Mutating a nanobody against a nuclear transport factor 2 family protein

The target is a nuclear transport factor 2 family protein from Aestuariivirga sp.

Target sequence: MGLDPVALVVSYHKALNRYDAEEVKRFFAPDARYLSPGVNGAIAGRDAIIAAFSAYFAEHPDQHAVDESIVALNPCAARSVWRLAATSTSTGEAYERRGTETVTFDESGLIVSVVVEDQ

Starting nanobody, numbered sequentially along the chain: QVQLQESGGGLVQAGGSLRLSCTVSGRTSRNSAIGWFRQAAGKGREFVAAMTWRVGLPYHTDSVKGRFTISKDSAKNTMYLQMNSLKPEDTAVYYCAHDEDGVLLYLLSAYDNWGQGTQVTVSS

Folding the sequences together gives this model.
């Protein structure tokens, strides 16, 4: 026991902003699930999730995300309200997105679930 | 390493305006942010506003929202805090600071380099 889900999400988001897929991989349990409005259904499994992140980093190479808040929902889960800015590689135009993200951890502190909702 | 220098403080009447500048030198990470904090006499430092350096995402504390605006001029390596509709409660030393990781922009402990501060005094 003794997880700090808020601190874990902060560390996870730092890795995402560094675009380091190998660092990001270390946060996920092997059977983790990733759900997002941009994906019909769920991405299942760590390897598939990291492949999706690698493709995403290649398509959005200048993205930076910040958290407006991160709150613990329970000892093993936290929810972020986030914003990001990026440039479309196809149009060259800047854009912003915002939404929420709920990250759930197993007892060892590995991510078992990420649920993203764009707003 | 990153160095920060504030300027633009001074004495102003309530309702007036000031623009603070924070000139940044040295190497910054692609993810870094510059934040403004203030410290009234006898109080701790409190967050005012911040912006991510590369992409320009702003964040303002609620009490200054609509009155203060953070902005940047990348060509001059300068972050600005435009302060309008100043109140006596805004009197403080204003510091700019650098956060290497740019994730939680309001978190005081995330900032690793600080300027010397500039005094803002708002008279009634």
């Amino acid at each position: 026991m003794g997880l700090d889900p808020v601190a874990l999400v902060v560390s996870y988001h730092k890795a995402l902003n560094r675009y380091d897929a190998e660092e990001v991989k270390r946060f996920f349990a092997p059977d983790a699930r990733y759900l997002s409005p941009g994906v019909n259904g769920a991405i299942a499994g760590r390897d598939a999730i990291i492949a999706a992140f690698s493709a995403y980093f290649a398509e959005h190479p200048d993205q930076h995300a910040v958290d407006e808040s991160i709150v613990a929902l329970n000892p093993c889960a936290a929810r972020s309200v986030w914003r990001l800015a990026a440039t479309s590689t196809s149009t060259g135009e800047a854009y912003e997105r915002r939404g929420t993200e709920t990250v759930t951890f197993d007892e060892s502190g590995l991510i078992v679930s990420v649920v993203v909702e764009d707003q | 390493q990153v160095q920060l220098q504030e300027s633009g403080g001074g004495l102003v009447q309530a309702g007036g305006s000031l623009r603070l500048s924070c000139t940044v030198s040295g190497r910054t990470s692609r993810n870094s942010a510059i934040g403004w904090f203030r410290q009234a006499a006898g109080k701790g430092r409190e967050f005012v506003a911040a912006m991510t350096w590369r992409v320009g995402l702003p964040y303002h504390t609620d009490s200054v929202k609509g009155r203060f605006t953070i902005s940047k001029d990348s060509a001059k390596n300068t972050m600005y805090l435009q302060m309008n509709s100043l109140k006596p409660e805004d009197t403080a030393v204003y510091y700019c600071a650098h956060d290497e990781d740019g994730v939680l922009l309001y978190l005081l402990s995330a900032y690793d380099n600080w300027g010397q501060g500039t005094q803002v005094t708002v008279s009634s």

None of these binders has been made or assayed, so every structure and binding effect is a prediction.

1. The first round is G102L in CDR3, where the glycine's backbone hydrogen-bonds to target H64. The mutant comes out behind the starting design in the prediction and has no reliable bound pose. Glycine fits tight spaces and allows unusual backbone angles, so leucine may crowd the site or distort the loop.

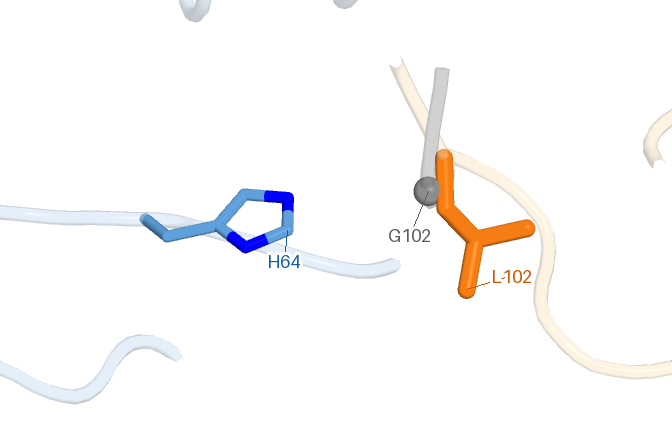
G102L beside target H64, with the old side chain in gray, the new one in orange and the target in blue. In every panel, a dashed line is a polar contact in that particular model; only those that persist from model to model count as bonds in the text.

2. L104G removes a CDR3 side chain that rests against target V10, D67 and I70. It underperforms in silico, and its placement on the target is uncertain. The likely cost is lost hydrophobic contact with V10 and I70, perhaps along with a floppier loop.

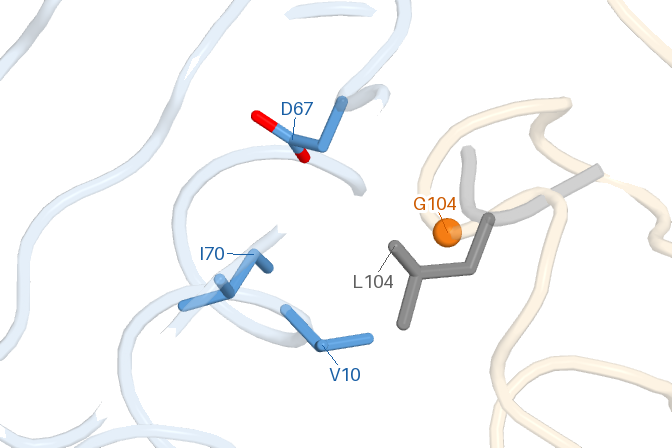
L104G with target V10, D67 and I70.

3. P58W replaces a CDR2 proline whose backbone hydrogen-bonds to target R83. In the prediction it comes out behind the starting design. No dependable pose emerges, but swapping a rigid proline for a bulky tryptophan could plausibly move that backbone out of position.

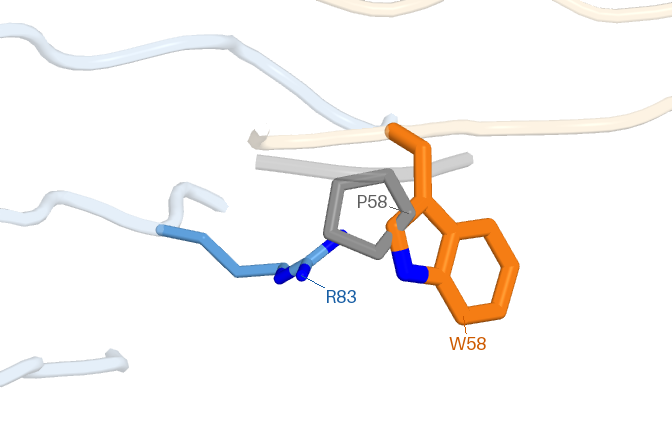
P58W with target R83.

4. Next door, L57K puts a charge where the binder's leucine touches target V66, L84, A85 and E96. This mutant underperforms in silico, without a clear binding mode. Lysine could in principle pair with E96, but the rest of that patch is nonpolar and probably suits leucine better.

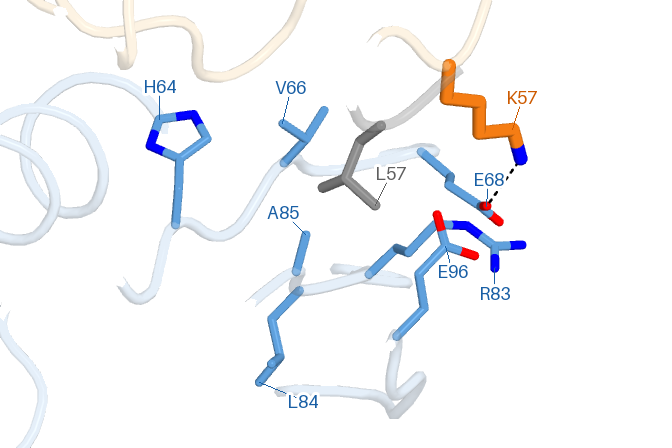
L57K among target H64, V66, E68, R83, L84, A85 and E96.

5. L105I exchanges the CDR3 leucine lying against target V66 for its isomer. The result comes out behind in the prediction, so the starting design is still the current lead. The mutant cannot be placed with confidence. Isoleucine is similarly hydrophobic but branches closer to the backbone, which suggests that shape matters here.

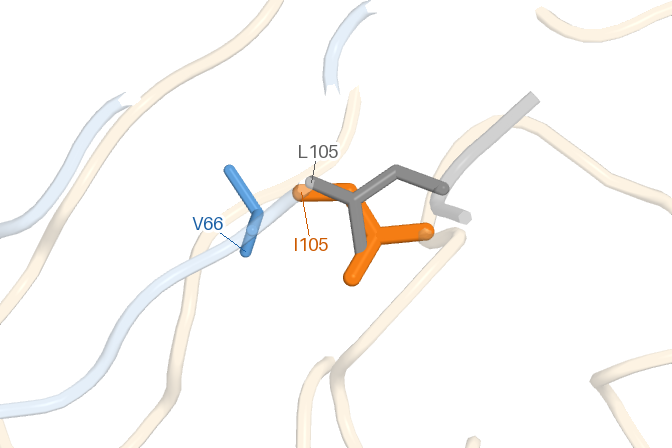
L105I with target V66.

6. S32Y enlarges a CDR1 serine that has no consistent contact with the target. It outperforms the starting design in silico by a wide margin and becomes the current lead. The tyrosine itself only grazes target H64. Elsewhere, binder N31 gains a hydrogen bond to the backbone of target Q63, and the backbone of binder D101 gains one to target N17. Meanwhile, binder Y59 loses its packing and hydrogen bond with target E68, and binder L104 leaves target V10. The benefit therefore looks indirect: the ring may brace CDR1 and CDR3 in a more favorable arrangement.

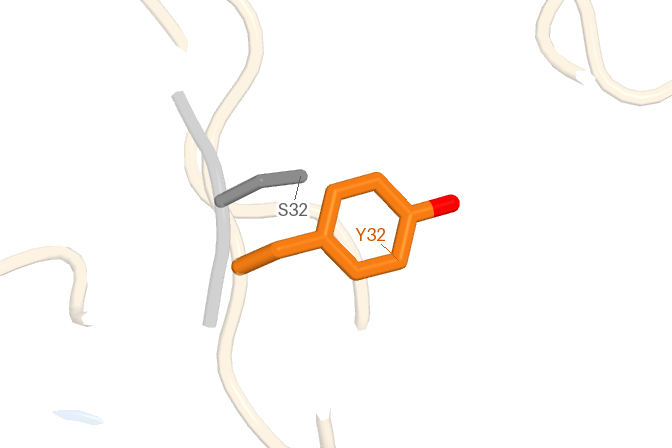
S32Y, with no target residue near enough to be drawn.

7. With S32Y carried forward, L104R changes a leucine that now touches target D67 and I70. The mutant comes out ahead in the prediction, making S32Y/L104R the current lead. Arginine keeps the I70 contact and gives up the one with D67. Its long hydrocarbon stem may supply packing that glycine cannot in round 2. A positive charge might also suit the nearby acidic residues of the target, but no salt bridge appears, and the contacts alone do not explain the gain.

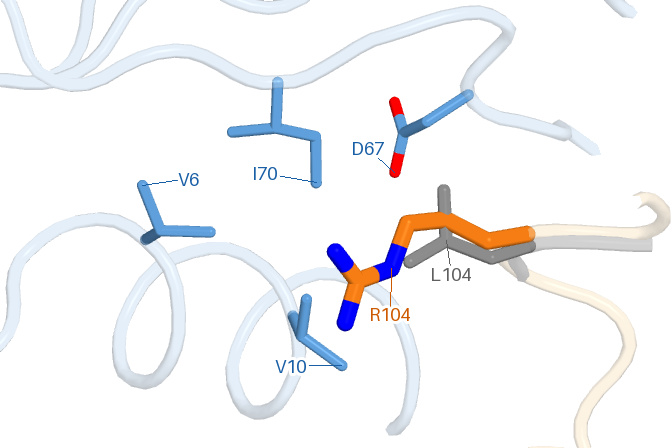
L104R with target V6, V10, D67 and I70.

8. Y106N replaces a CDR3 tyrosine that leans on target E68 in the current lead. In silico, the mutation underperforms. Asparagine hardly reaches E68, and although binder R104 picks up contact with target D67, that apparently does not make up for losing the broad surface of the ring.

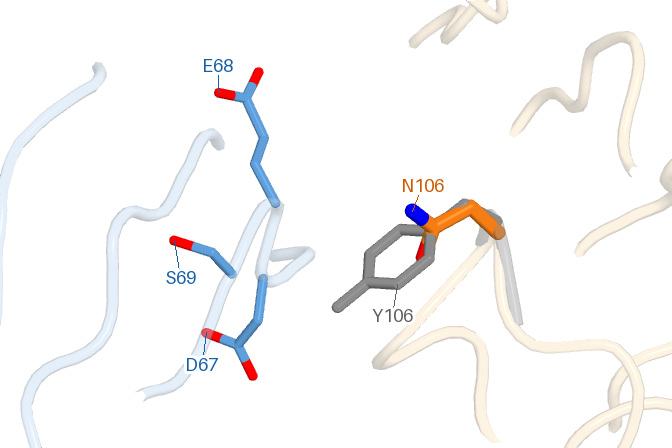
Y106N with target D67, E68 and S69.

9. A110L adds bulk at a CDR3 alanine that makes no lasting contact with the target. It comes out behind the current lead in the prediction. The leucine just brushes target K14, while binder Y106 gains a hydrogen bond to the backbone of target E68. These changes do not account for the decline, though a larger hydrophobic group with little to bury against may be a liability.

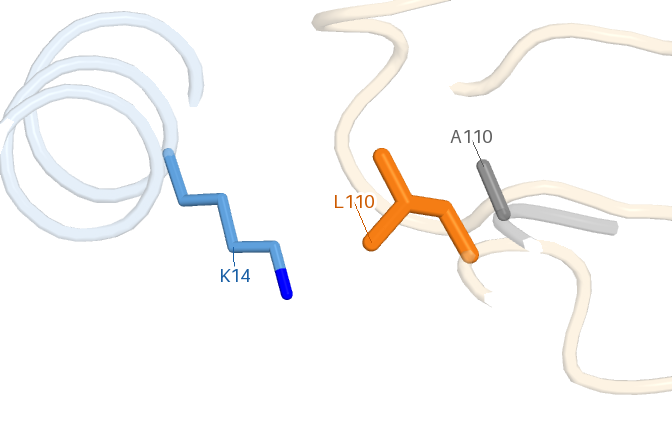
A110L with target K14.

10. G102V returns to the binder glycine whose backbone bonds to target H64, this time on S32Y/L104R. It underperforms heavily in silico. The H64 bond survives, but binder D101 loses its backbone hydrogen bond to target N17, and binder L57 loses contact with target V66. Together with round 1, this suggests that a branched side chain here disturbs the fit well beyond its own position.

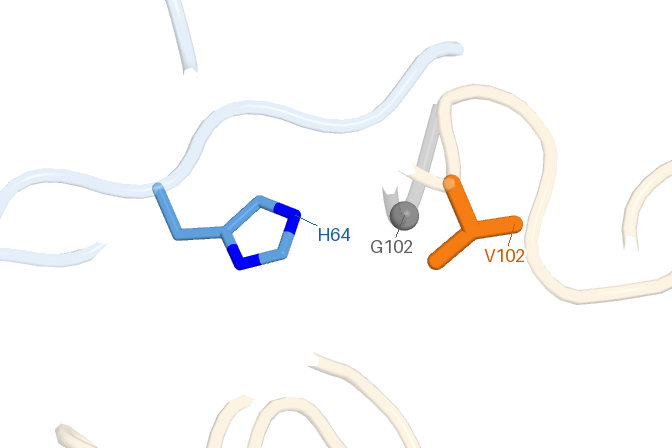
G102V with target H64.

11. Y106S puts a small hydroxyl side chain in place of the binder's ring against target E68. The prediction has it coming out behind the current lead. Serine makes no stable contact with the target. As with asparagine, the simplest reading is that a short polar residue cannot replace the tyrosine's reach and packing.

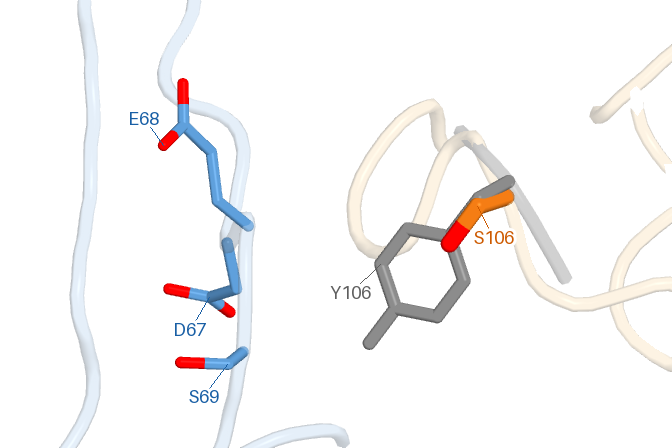
Y106S with target D67, E68 and S69.

12. T52W changes the CDR2 threonine that sits against target H64. This round comes out far behind in the prediction and yields no trustworthy pose. Binder N31 and G102 also contact that histidine, so there is probably too little room for an indole ring.

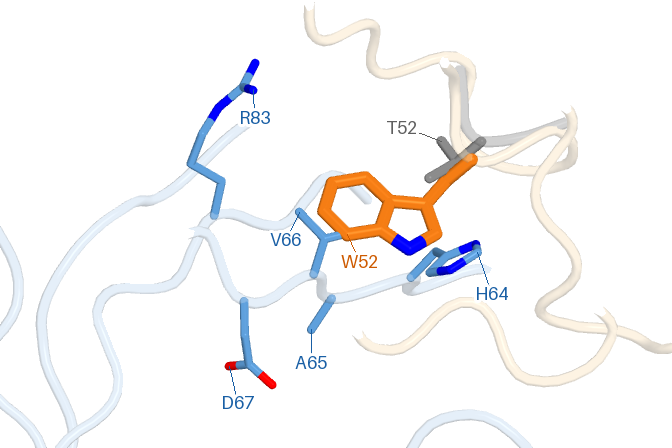
T52W laid onto the earlier design's pose, with target H64, A65, V66, D67 and R83.

13. L57K is now made on S32Y/L104R, where the leucine contacts target V66, R83, L84, A85 and E96. By a large margin, it underperforms in silico. As in round 4, the bound arrangement is unresolved. Burying a charge on a partly hydrophobic surface is the likely problem in both backgrounds, and target R83 may add repulsion.

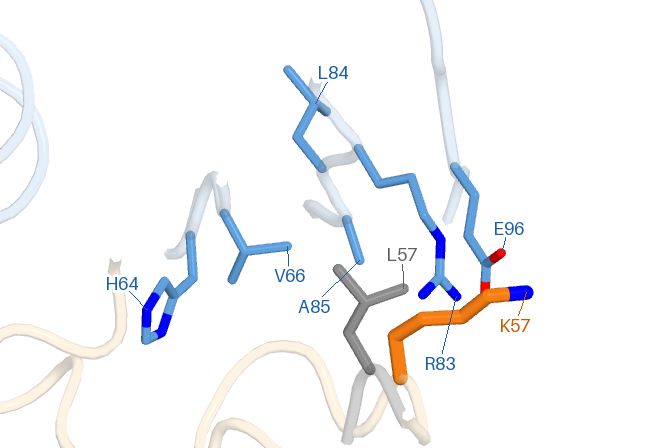
L57K laid onto the earlier design's pose, with target H64, V66, R83, L84, A85 and E96.

14. V103D introduces an acid at a CDR3 valine that touches target H13, K14 and D67 and shares a backbone-to-backbone hydrogen bond with D67. It comes out about level in the prediction and is not carried forward. Aspartate keeps the backbone bond and trades the packing for a salt bridge with target K14. Binder R54 gains a hydrogen bond to the backbone of target D62, and binder V55 and R104 pick up target H64 and V10, respectively. On the other side of the ledger, binder R30 loses its packing against target Y19, and binder N31 loses hydrogen bonds to target Q63 and H64. The gains and losses seem to cancel.

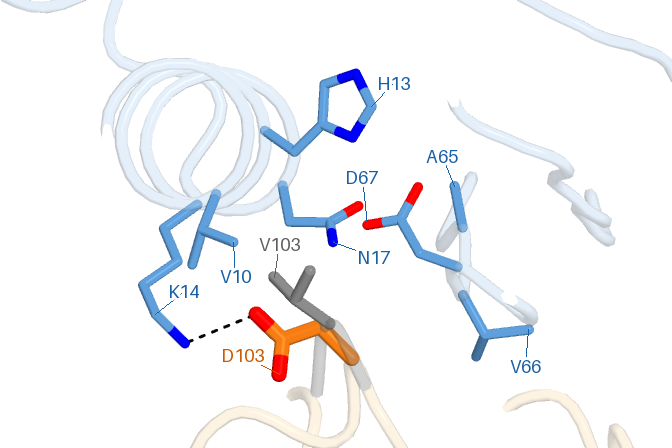
V103D with target V10, H13, K14, N17, A65, V66 and D67.

15. V55W enlarges the CDR2 valine that contacts target D62 and A85. Against the current lead, it comes out far behind in the prediction. Yet the tryptophan lies against target D62, A85, A86 and A94 and hydrogen-bonds to the backbones of D62 and A85, while binder R104 gains target V10. What disappears is the contact between binder L57 and target V66, as in round 10. The large ring may shift CDR2 away from that spot, although the contacts do not readily explain so large a drop.

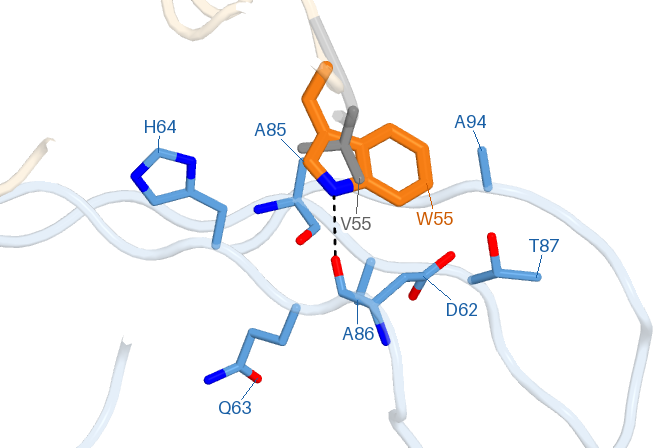
V55W with target D62, Q63, H64, A85, A86, T87 and A94.

The best design overall is S32Y/L104R. It far outperforms the starting nanobody in silico, and its interface is predicted with moderate confidence.

Final sequence: QVQLQESGGGLVQAGGSLRLSCTVSGRTSRNYAIGWFRQAAGKGREFVAAMTWRVGLPYHTDSVKGRFTISKDSAKNTMYLQMNSLKPEDTAVYYCAHDEDGVRLYLLSAYDNWGQGTQVTVSS

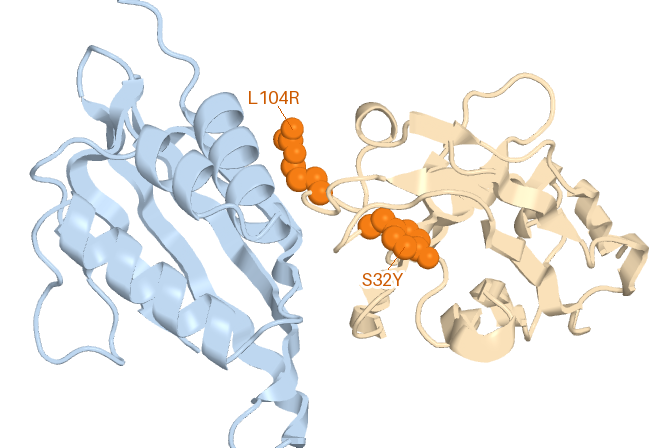
The whole final complex, with the target in pale blue, the binder in pale orange and the S32Y and L104R side chains as orange spheres.

So what does this target want from a binder? The predictions favor one that covers the target strand from H64 to I70, with CDR2 extending to the neighboring strand around R83 to A85, and CDR1 and CDR3 reaching the helix that carries K14, N17 and R18. In the final model, binder N31 hydrogen-bonds to target N17, Q63 and H64, and binder D101 forms a salt bridge with target R18. Neither binder residue is mutated here, so their importance is inferred from contacts alone.

In the binder's CDR1, the predictions favor tyrosine at 32, apparently as support for its neighbors. In CDR2 they favor compact residues at 52 and 55, hydrophobic leucine at 57 and proline at 58. In CDR3 they favor glycine at 102, a long side chain at 104 that reaches target I70 (arginine over leucine), leucine at 105 against target V66, and the tyrosine ring at 106 against target E68. Binder position 103 accepts either valine or aspartate, both of which keep the backbone bond to target D67.

The predictions argue against tryptophan at binder positions 52, 55 and 58, lysine at 57, branched side chains at 102, glycine at 104, isoleucine at 105, short polar residues at 106 and leucine at 110. Overall, they favor preserving the close fit around target H64 and V66 over adding bulk for the sake of extra contacts.